The target is the dynein light chain from Basidiomycota, one of a family of small proteins known for holding short segments of their partners as an added β-strand. The site addressed here poses a mixed chemical problem. Its exposed strand offers backbone groups that need hydrogen-bonding partners, while its side chains alternate between greasy (Val76, Phe81, Tyr84, and Trp105 nearby) and polar (Asn80, Ser83, Thr86, with Ser107 at the margin). A binder has to satisfy both characters at once.

The starting binder is a 94-residue minibinder that meets this site mainly with two of its strands. Strand 7 (residues 84 to 92) pairs its backbone with the target's at Asn80, Gly82, Tyr84 and Thr86, and strand 1 (residues 4 to 9) lies alongside. Strand 6 adds contacts at the edge. Structures and outcomes alike are computed, not measured: each verdict reflects how favorably a structure-prediction model rates the modelled interface. Each mutant is built on the template, the best design so far.

Target sequence: MSEKVDTSNETSVATKDGLGSAPKAIIKNVDMSEEMQQESVDIASHALEKFNVEKDIAAQIKKEFDRRHGPTWHVVVGKNFGSYVTHETKHFIYFYVGSLAILIWKS

Starting binder sequence: GEVLFEIEYRNITGRASQDPDDPNIITVTIFRDGEVVRELEFNLKEILKEKGEDEVTVEVEVIVLDEDGNKVKVRIILIVLKGSFAIVVFLEDN

The predicted pose of the binder on its target:
């Protein structure tokens, strides 16, 4: 059997808007509590409703994380990127909402 | 160097790597069909020293051409802190 490894690394997470056409979130890589994973998806989805420019989306997500959890959080938003970050244990998530990749971490 | 990650878009590959002998040296190498077309080197220690700050963000953009002659933008975001760093490499349409 030929199988693509790491399909278990992808997790679909529903956005809070279960009725609308909100895009699904797909978690690609994570070191973060389940509660904070859902929070990340919710905050990102909300930011995507308000902003269209990737830097503005990132800034909004960072603002909310810094407010809720204290500084210093970093957020990158884009369509096709690779990354390497050093992060505080349990404070890293990399996920997609639609075609947009979102990276959140605390250093 | 030790490969941190690779990212692909069309026939362009971006590779971020760290010098195994000097962890302050980070290199981004851009390949087209496996052939190097651009290489950028960053010295984390010198970046912090020159800015005199606790955290420095460096953004760099370069343009490369894919096999069809279309522009591919390579955007690099490097965040440097004392004892740590983050590097993000985008491959996207120009």

### Mutant 1: strands 1 and 6, and a loop

The first mutant combines p.Glu8Ser on strand 1, p.Glu55Ser in a loop and p.Ile79Arg on strand 6. Together they are expected to hurt binding, so the template stays as it is. In the template, the binder's Ile79 rests against the target's Trp105, and the backbone of Glu8 hydrogen-bonds to target Asn80. Arg79 turns instead to target His74, gaining a hydrogen bond but giving up the tryptophan. Ser8 only grazes Asn80, and Ser55 loses an already faint contact with target Thr72 and His74. A plausible reason is that a charged side chain replaces a greasy one beside an aromatic ring, though the three mutations are not separated.

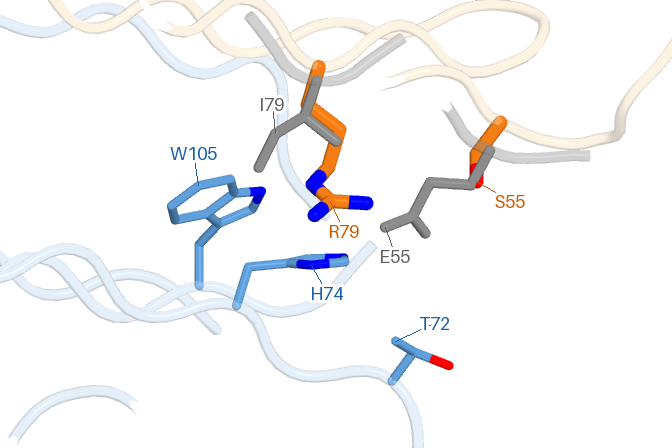
Binder mutations p.Ile79Arg and p.Glu55Ser near target Thr72, His74 and Trp105, with the old side chains in gray, the new ones in orange and the target's residues in blue. Only one of the repeated predictions is pictured each time, with dashes for its possible hydrogen bonds; the discussion ignores those that don't recur across predictions.

### Mutant 2: strands 1 and 7

Here p.Leu4Pro on strand 1 joins p.Val88Pro and p.Phe90Tyr on strand 7. The combination is predicted to be harmful, and the template is kept. Pro4 still touches target Tyr84, and Pro88 still reaches target Val76, Phe81 and Ser83, as valine does. Tyr90 keeps Phe81 but loses Val76. The whole binder shifts: its first two residues gain contacts with target Tyr84, Thr86 and His87, while Glu8 loses its backbone hydrogen bond to Asn80 and Ile79 leaves Trp105. Proline has no backbone N–H to offer a neighboring strand, which may explain part of the loss.

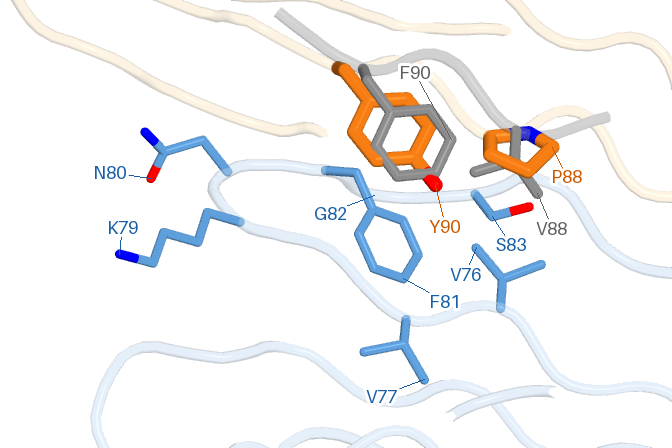
Binder mutations p.Val88Pro and p.Phe90Tyr, drawn with target Val76, Phe81 and Ser83 among the surrounding residues.

### Mutant 3: strands 1 and 7

This mutant carries p.Phe5His and p.Tyr9Gly on strand 1, with p.Ser84Asp at the start of strand 7. It is expected to hurt binding badly, and the template does not change. In the template, Phe5 lies across target Gly82, Ser83 and Tyr84, while Tyr9 and Ser84 make only faint contacts with target Asn80 and Thr86. For the mutant the model finds no placement it trusts, so there are no new contacts to compare. Replacing the greasy Phe5 with a more polar ring may contribute, but the other two mutations could matter as much.

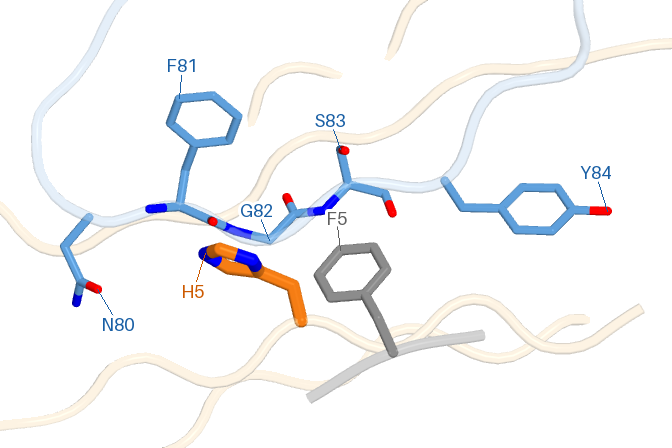
Binder mutation p.Phe5His, laid onto the earlier design's pose beside target Gly82, Ser83 and Tyr84.

### Mutant 4: strands 6 and 7

p.Arg75Lys on strand 6 is combined with p.Phe85Leu and p.Val89Ser on strand 7. Predicted binding suffers a large loss, and the mutant is set aside. Yet the listed contacts survive: Leu85 still rests on target Tyr84 and keeps its backbone hydrogen bonds to Thr86, and Ser89 keeps its backbone pairing with target Gly82. Residue 75 has no steady target contact before or after. The loss of an aromatic ring next to Tyr84 is one possible cause, but the contacts themselves do not settle the matter.

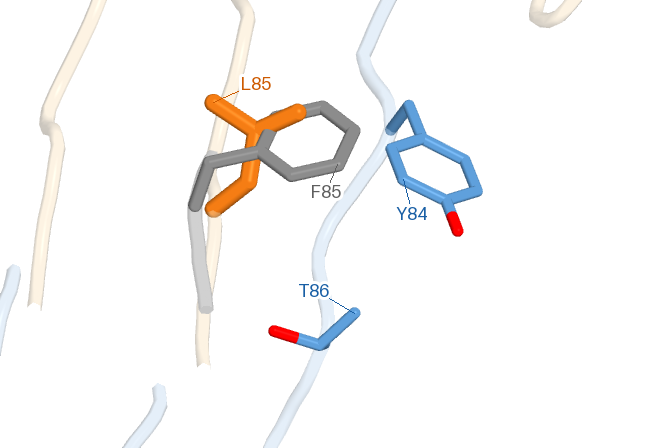
Binder mutation p.Phe85Leu beside target Tyr84 and Thr86.

### Mutant 5: a loop and strand 7

Two mutations come together here, p.Glu55Leu in the loop and p.Ile87Val on strand 7. The pair is predicted to be helpful, and this mutant becomes the new template. Little changes at the interface. Leu55 brushes target Thr72 and His74 as faintly as glutamate does, and Val87 keeps the backbone pairing with target Tyr84 that isoleucine makes. The contacts do not explain the gain, nor do they show which mutation brings it.

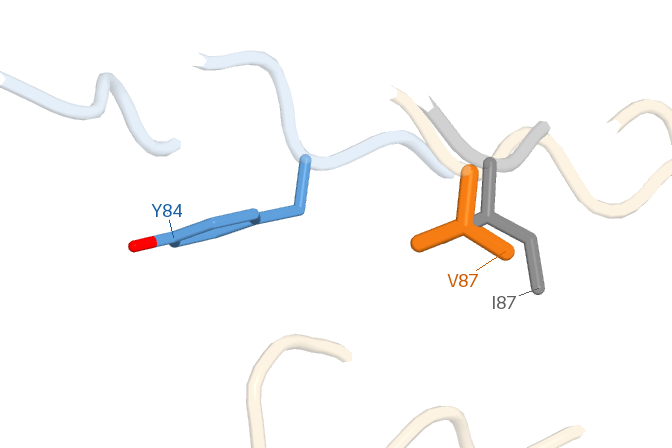
Binder mutation p.Ile87Val beside target Tyr84.

### Mutant 6: strands 1 and 7, and a loop

On the new template, p.Phe5Thr on strand 1, p.Leu55Arg in the loop and p.Val88Tyr on strand 7 are introduced together. They are expected to be severely harmful, and the template stands. Thr5 gains a hydrogen bond to the backbone of target Ser83 but no longer touches Tyr84. Arg55 hydrogen-bonds to the backbone of target Lys90. Tyr88 leaves target Val76 and Phe81 for Val85 and Leu103, and the binder shifts, losing contacts of Glu8, Ala86 and Leu91. The bulk of tyrosine, too large for valine's place, is a likely contributor.

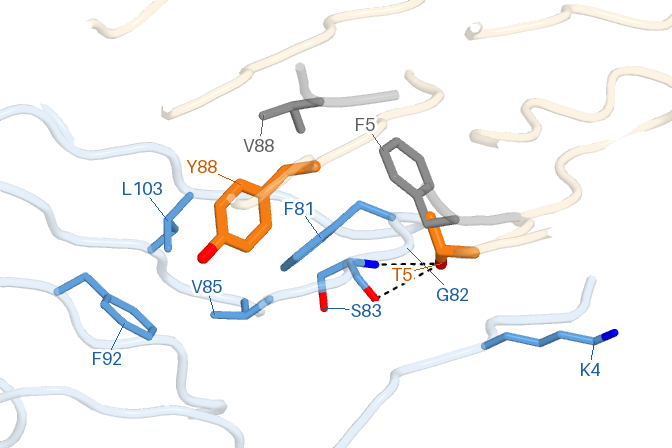
Binder mutations p.Val88Tyr and p.Phe5Thr, drawn with target Phe81, Ser83, Val85 and Leu103 among the surrounding residues.

### Mutant 7: strands 5 and 7

p.Glu59Gln on strand 5 accompanies p.Val89Tyr on strand 7. The result is predicted to be strongly harmful, and the template is retained. Before the change, Glu59 forms a salt bridge with target Lys55, and Val89 pairs through its backbone with target Gly82. Afterward the model offers no reliable placement. Glutamine lacks the negative charge needed for the salt bridge, but whether that or the bulky tyrosine does the damage cannot be told.

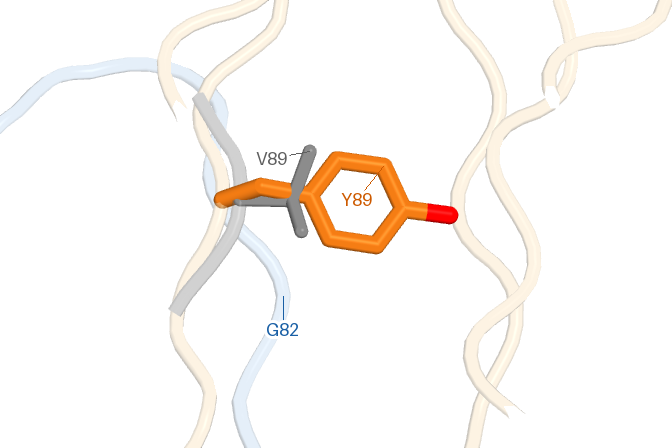
Binder mutation p.Val89Tyr beside target Gly82.

### Mutant 8: strands 1 and 6

This mutant brings p.Leu4Ile and p.Ile7Gln on strand 1 together with p.Leu81Gln on strand 6. It is expected to help, and it replaces the template. Ile4 rests on target Tyr84 just as leucine does. Gln7 keeps isoleucine's contacts with target Asn80 and Phe81, adds Gly82, and forms a hydrogen bond to Asn80. Gln81 turns a faint contact with target Ser107 into a hydrogen bond. Matching polar target residues with polar side chains is a reasonable explanation, though the three mutations are not tested apart.

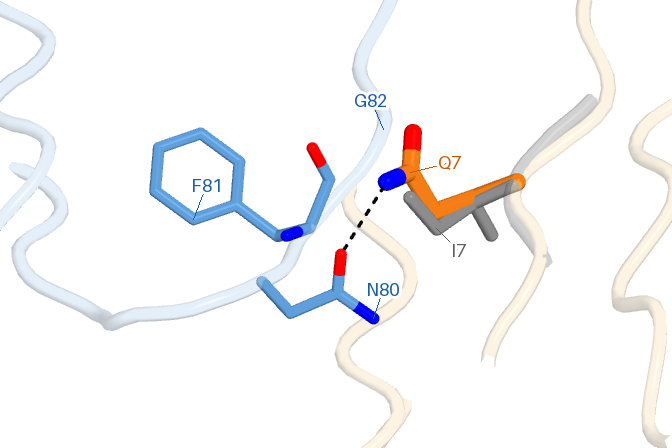
Binder mutation p.Ile7Gln beside target Asn80, Phe81 and Gly82.

### Mutant 9: strands 1, 5 and 7

p.Glu8Thr on strand 1, p.Ile63Val on strand 5 and p.Ser84Ala on strand 7 are made at once. The set is predicted to be harmless, with binding about unchanged, and the template is not replaced. Thr8 loses the backbone hydrogen bond to target Asn80 and only skims it. Residue 63 has no steady target contact in either form. Ala84 sits more firmly against target Thr86 than serine does, while serine's faint contact with Ser107 goes. The small gain and small loss may offset each other.

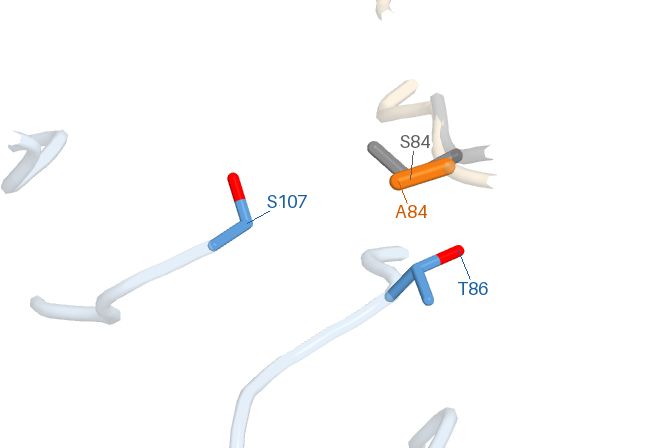
Binder mutation p.Ser84Ala near target Thr86 and Ser107.

### Mutant 10: a loop, and strands 6 and 7

The next combination is p.Asp22Asn in a loop, p.Gln81Lys on strand 6 and, once more, p.Ser84Ala on strand 7. Binding is expected to stay about the same, so the template carries on. Residue 22 makes no steady contact with the target. Lys81 still serves target Ser107, now through a hydrogen bond to its backbone, and Ala84 lightly touches Thr86. Lysine, like glutamine, is long and polar, which may be why the exchange costs so little.

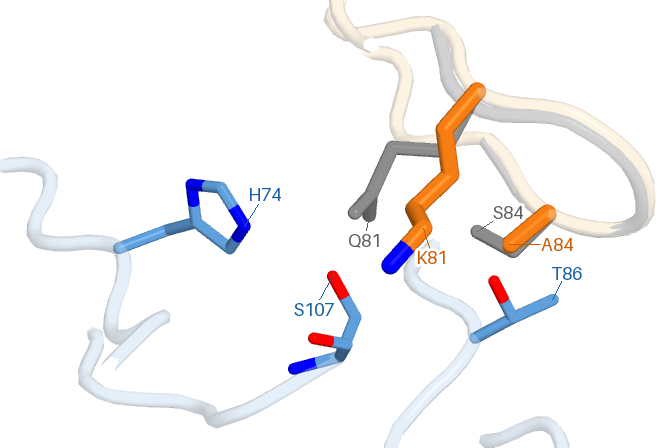
Binder mutations p.Gln81Lys and p.Ser84Ala near target His74, Thr86 and Ser107.

### Mutant 11: strands 1, 6 and 7

p.Ile4Leu on strand 1 restores the starting residue, alongside p.Gln81Asn on strand 6 and p.Glu92His at the end of strand 7. The outcome is a large predicted loss, and the template is unchanged. Leu4 still lies on target Tyr84. Asn81, one carbon shorter than glutamine, only grazes target Ser107 and loses the hydrogen bond. His92 removes a negative charge that sits near target Glu54, a change that might have been expected to ease repulsion. The lost hydrogen bond may contribute, but it seems a small cause for so large an effect.

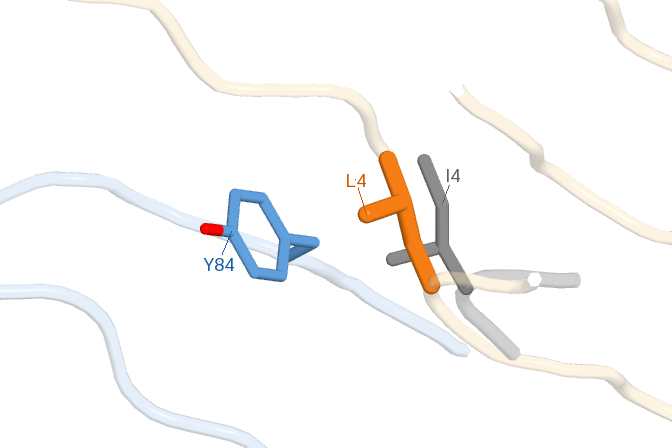
Binder mutation p.Ile4Leu beside target Tyr84.

### Mutant 12: strand 7

Three mutations fall on one strand: p.Ser84Ala, p.Ala86Gly and p.Val88Ile. The mutant is predicted to be helpful and becomes the template. Ala84 settles against target Thr86. Gly86 gives up alanine's contacts with target Val85 and Trp105, leaving only a light touch on Tyr84 and Val85. Ile88 holds the same three neighbors as valine: Val76, Phe81 and Ser83. Gln81 gains a second hydrogen bond, to the backbone of Ser107, while the salt bridge between Glu59 and target Lys55 disappears. Isoleucine's extra greasy surface may help, but the gain belongs to the set.

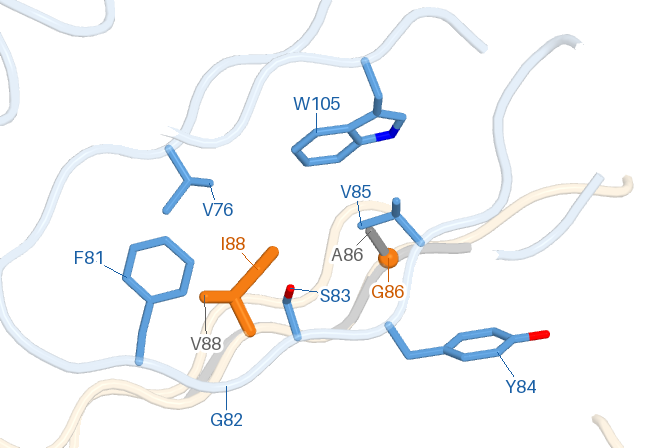
Binder mutations p.Val88Ile and p.Ala86Gly, drawn with target Val76, Phe81, Ser83, Val85 and Trp105 among the surrounding residues.

### Mutant 13: strand 7

p.Phe90Tyr returns, this time with its neighbor p.Leu91Met. The pair is expected to hurt, and the template is kept. Tyr90 retains target Val76 and Phe81 and even gains a hydrogen bond to the backbone of Val77. Met91 keeps one backbone hydrogen bond with target Asn80 but loses the other. Glu8 loses its own backbone bond to Asn80, and Ala84 its contact with Thr86. Tyrosine's added hydroxyl may suit this greasy spot poorly despite its new partner, although Met91 could equally be responsible.

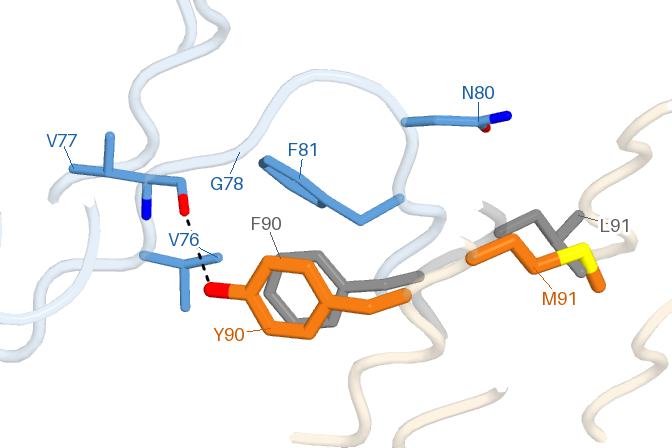
Binder mutations p.Phe90Tyr and p.Leu91Met near target Val76, Val77, Asn80 and Phe81.

### Mutant 14: strand 7

Here p.Ile88Asn is paired with p.Leu91Val. Binding is predicted to fall sharply, and the template remains. Asn88 hydrogen-bonds to target Ser83 but abandons Val76 and Phe81. Val91 touches Phe81, yet both backbone hydrogen bonds to Asn80 are gone, and the binder shifts. A polar amide in place of a greasy side chain probably costs more than one hydrogen bond returns, with the change at 91 as a second possible cause.

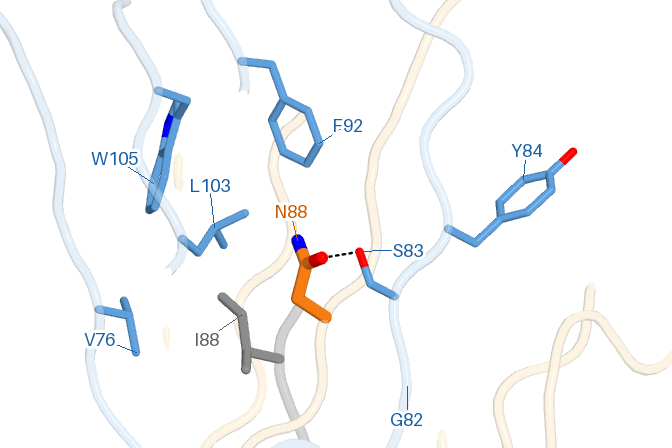
Binder mutation p.Ile88Asn, drawn with target Val76, Ser83 and Trp105 among the surrounding residues.

### Mutant 15: strands 1 and 7

p.Tyr9Leu on strand 1 is joined by p.Ala84Val and p.Ile88Met on strand 7. The mutant is expected to be highly harmful, and nothing is carried forward. This is puzzling from the contacts alone. Leu9 grazes target Asn80 as tyrosine does, Val84 stays on Thr86, and Met88 keeps all of isoleucine's neighbors while adding Trp105. Gln81 does lose its hydrogen bond to the backbone of Ser107, but that hardly accounts for the size of the drop.

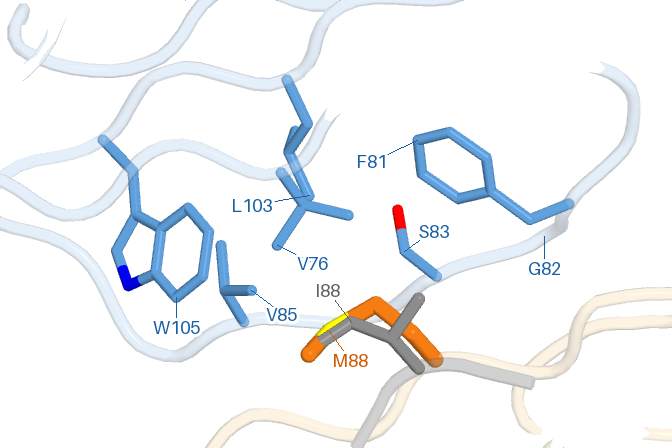
Binder mutation p.Ile88Met, drawn with target Val76, Phe81, Ser83 and Trp105 among the surrounding residues.

### Mutant 16: strands 1 and 7

This mutant pairs p.Phe5Tyr on strand 1 with p.Leu91Met on strand 7. It is predicted to be very harmful, and the template holds. Tyr5 stays on target Gly82, Ser83 and Tyr84 and gains a hydrogen bond to the backbone of Gly82, but leaves Lys4. Met91 keeps both backbone hydrogen bonds to Asn80. Nearby, Gln7 and Glu8 loosen their hold on Asn80. The extra hydroxyl may disturb a spot that favors a purely greasy ring, though Met91 shares the blame.

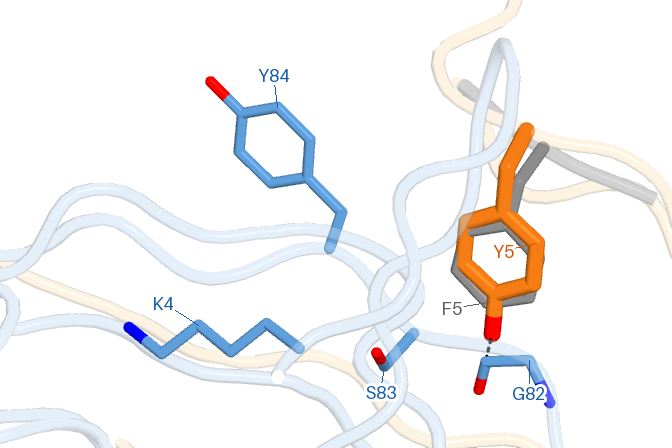
Binder mutation p.Phe5Tyr beside target Lys4, Gly82, Ser83 and Tyr84.

### Mutant 17: strands 1 and 6, and a loop

p.Glu8Leu on strand 1, p.Leu55Asp in the loop and p.Gln81Val on strand 6 are combined. Predicted binding drops heavily, and the template is untouched. In the template, Glu8 bonds to target Asn80 through its backbone, Leu55 brushes Thr72 and His74, and Gln81 makes two hydrogen bonds to Ser107. No trustworthy placement emerges for the mutant. Valine cannot replace the hydrogen bonds of glutamine's side chain, which is one likely part of the loss.

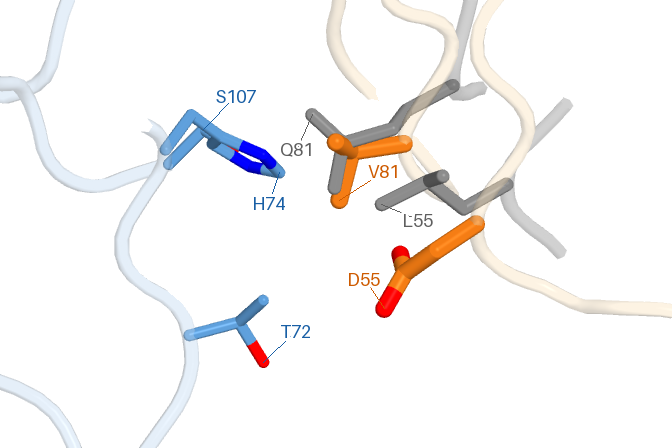
Binder mutations p.Gln81Val and p.Leu55Asp near target Thr72, His74 and Ser107.

### Mutant 18: strand 7

The mutations p.Val87Leu, p.Ile88Glu and p.Leu91Thr all lie on strand 7. Together they are expected to be severely harmful, and the template survives. Before them, Val87 and Leu91 pair through their backbones with target Tyr84 and Asn80, and Ile88 sits among Val76, Phe81 and Ser83. Afterward the model has no dependable placement to show. Putting a negative charge in isoleucine's greasy surroundings is a probable cause, but not an isolated one.

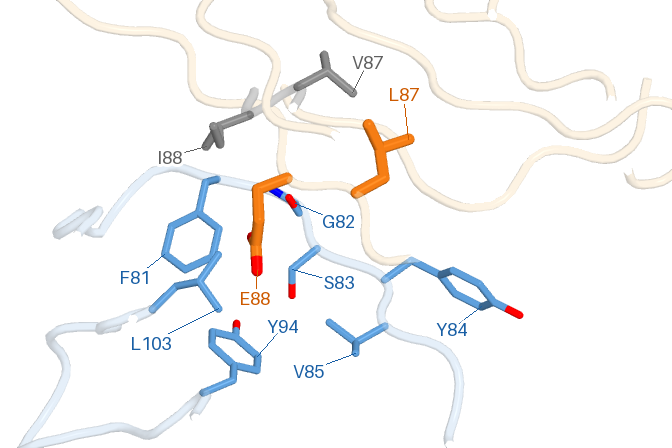
Binder mutations p.Ile88Glu and p.Val87Leu, drawn with target Phe81, Ser83, Tyr84 and Val85 among the surrounding residues.

### The best design and what this target wants

The best design overall is mutant 12, which is predicted to bind far better than the starting binder. It differs by p.Leu4Ile, p.Ile7Gln, p.Glu55Leu, p.Leu81Gln, p.Ser84Ala, p.Ala86Gly, p.Ile87Val and p.Val88Ile.

Final binder sequence: GEVIFEQEYRNITGRASQDPDDPNIITVTIFRDGEVVRELEFNLKEILKEKGEDLVTVEVEVIVLDEDGNKVKVRIILIVQKGAFGVIVFLEDN

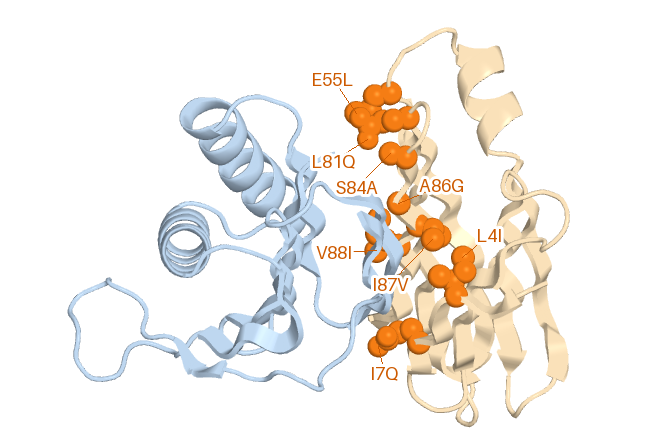
The whole final complex, with the target in pale blue, the binder in pale orange and the side chains that differ from the start as orange spheres.

The predictions favor a binder that keeps strand 7 paired with the target's strand and places greasy side chains where the target is greasy. Position 88 gives the most consistent lesson. Valine and isoleucine serve there, whereas proline, tyrosine, asparagine, methionine and glutamate all appear in mutants that lose predicted binding. An aliphatic side chain branched close to the backbone is the safest choice beside Val76, Phe81 and Ser83.

Aromatic positions seem equally demanding. Phenylalanine at 5 outperforms histidine, threonine and tyrosine in the combinations tried, and phenylalanine at 90 outperforms tyrosine twice. At 85, leucine appears only in a strongly harmful mutant. Every replacement of Leu91 or Val89 also falls in a losing combination, so these are best left alone, although their companions keep the cause uncertain.

At the polar margin, a long polar side chain at 81 suits Ser107: glutamine arrives with a gain and lysine is tolerated, while asparagine and valine occur in poor mutants. Glutamine at 7 answers Asn80, again as part of a helpful set. Small residues at 84 and 86 are compatible with the best design, and at 84 alanine does no evident harm.

What to avoid, on this evidence, is charge or excess bulk at 88, polar substitutes for Phe5, and trading the greasy contact of Ile79 with Trp105 for an arginine. New hydrogen bonds do not reliably repay lost greasy contact here. Because most mutations were tested in company, these remain predicted preferences, best checked one mutation at a time and then by experiment.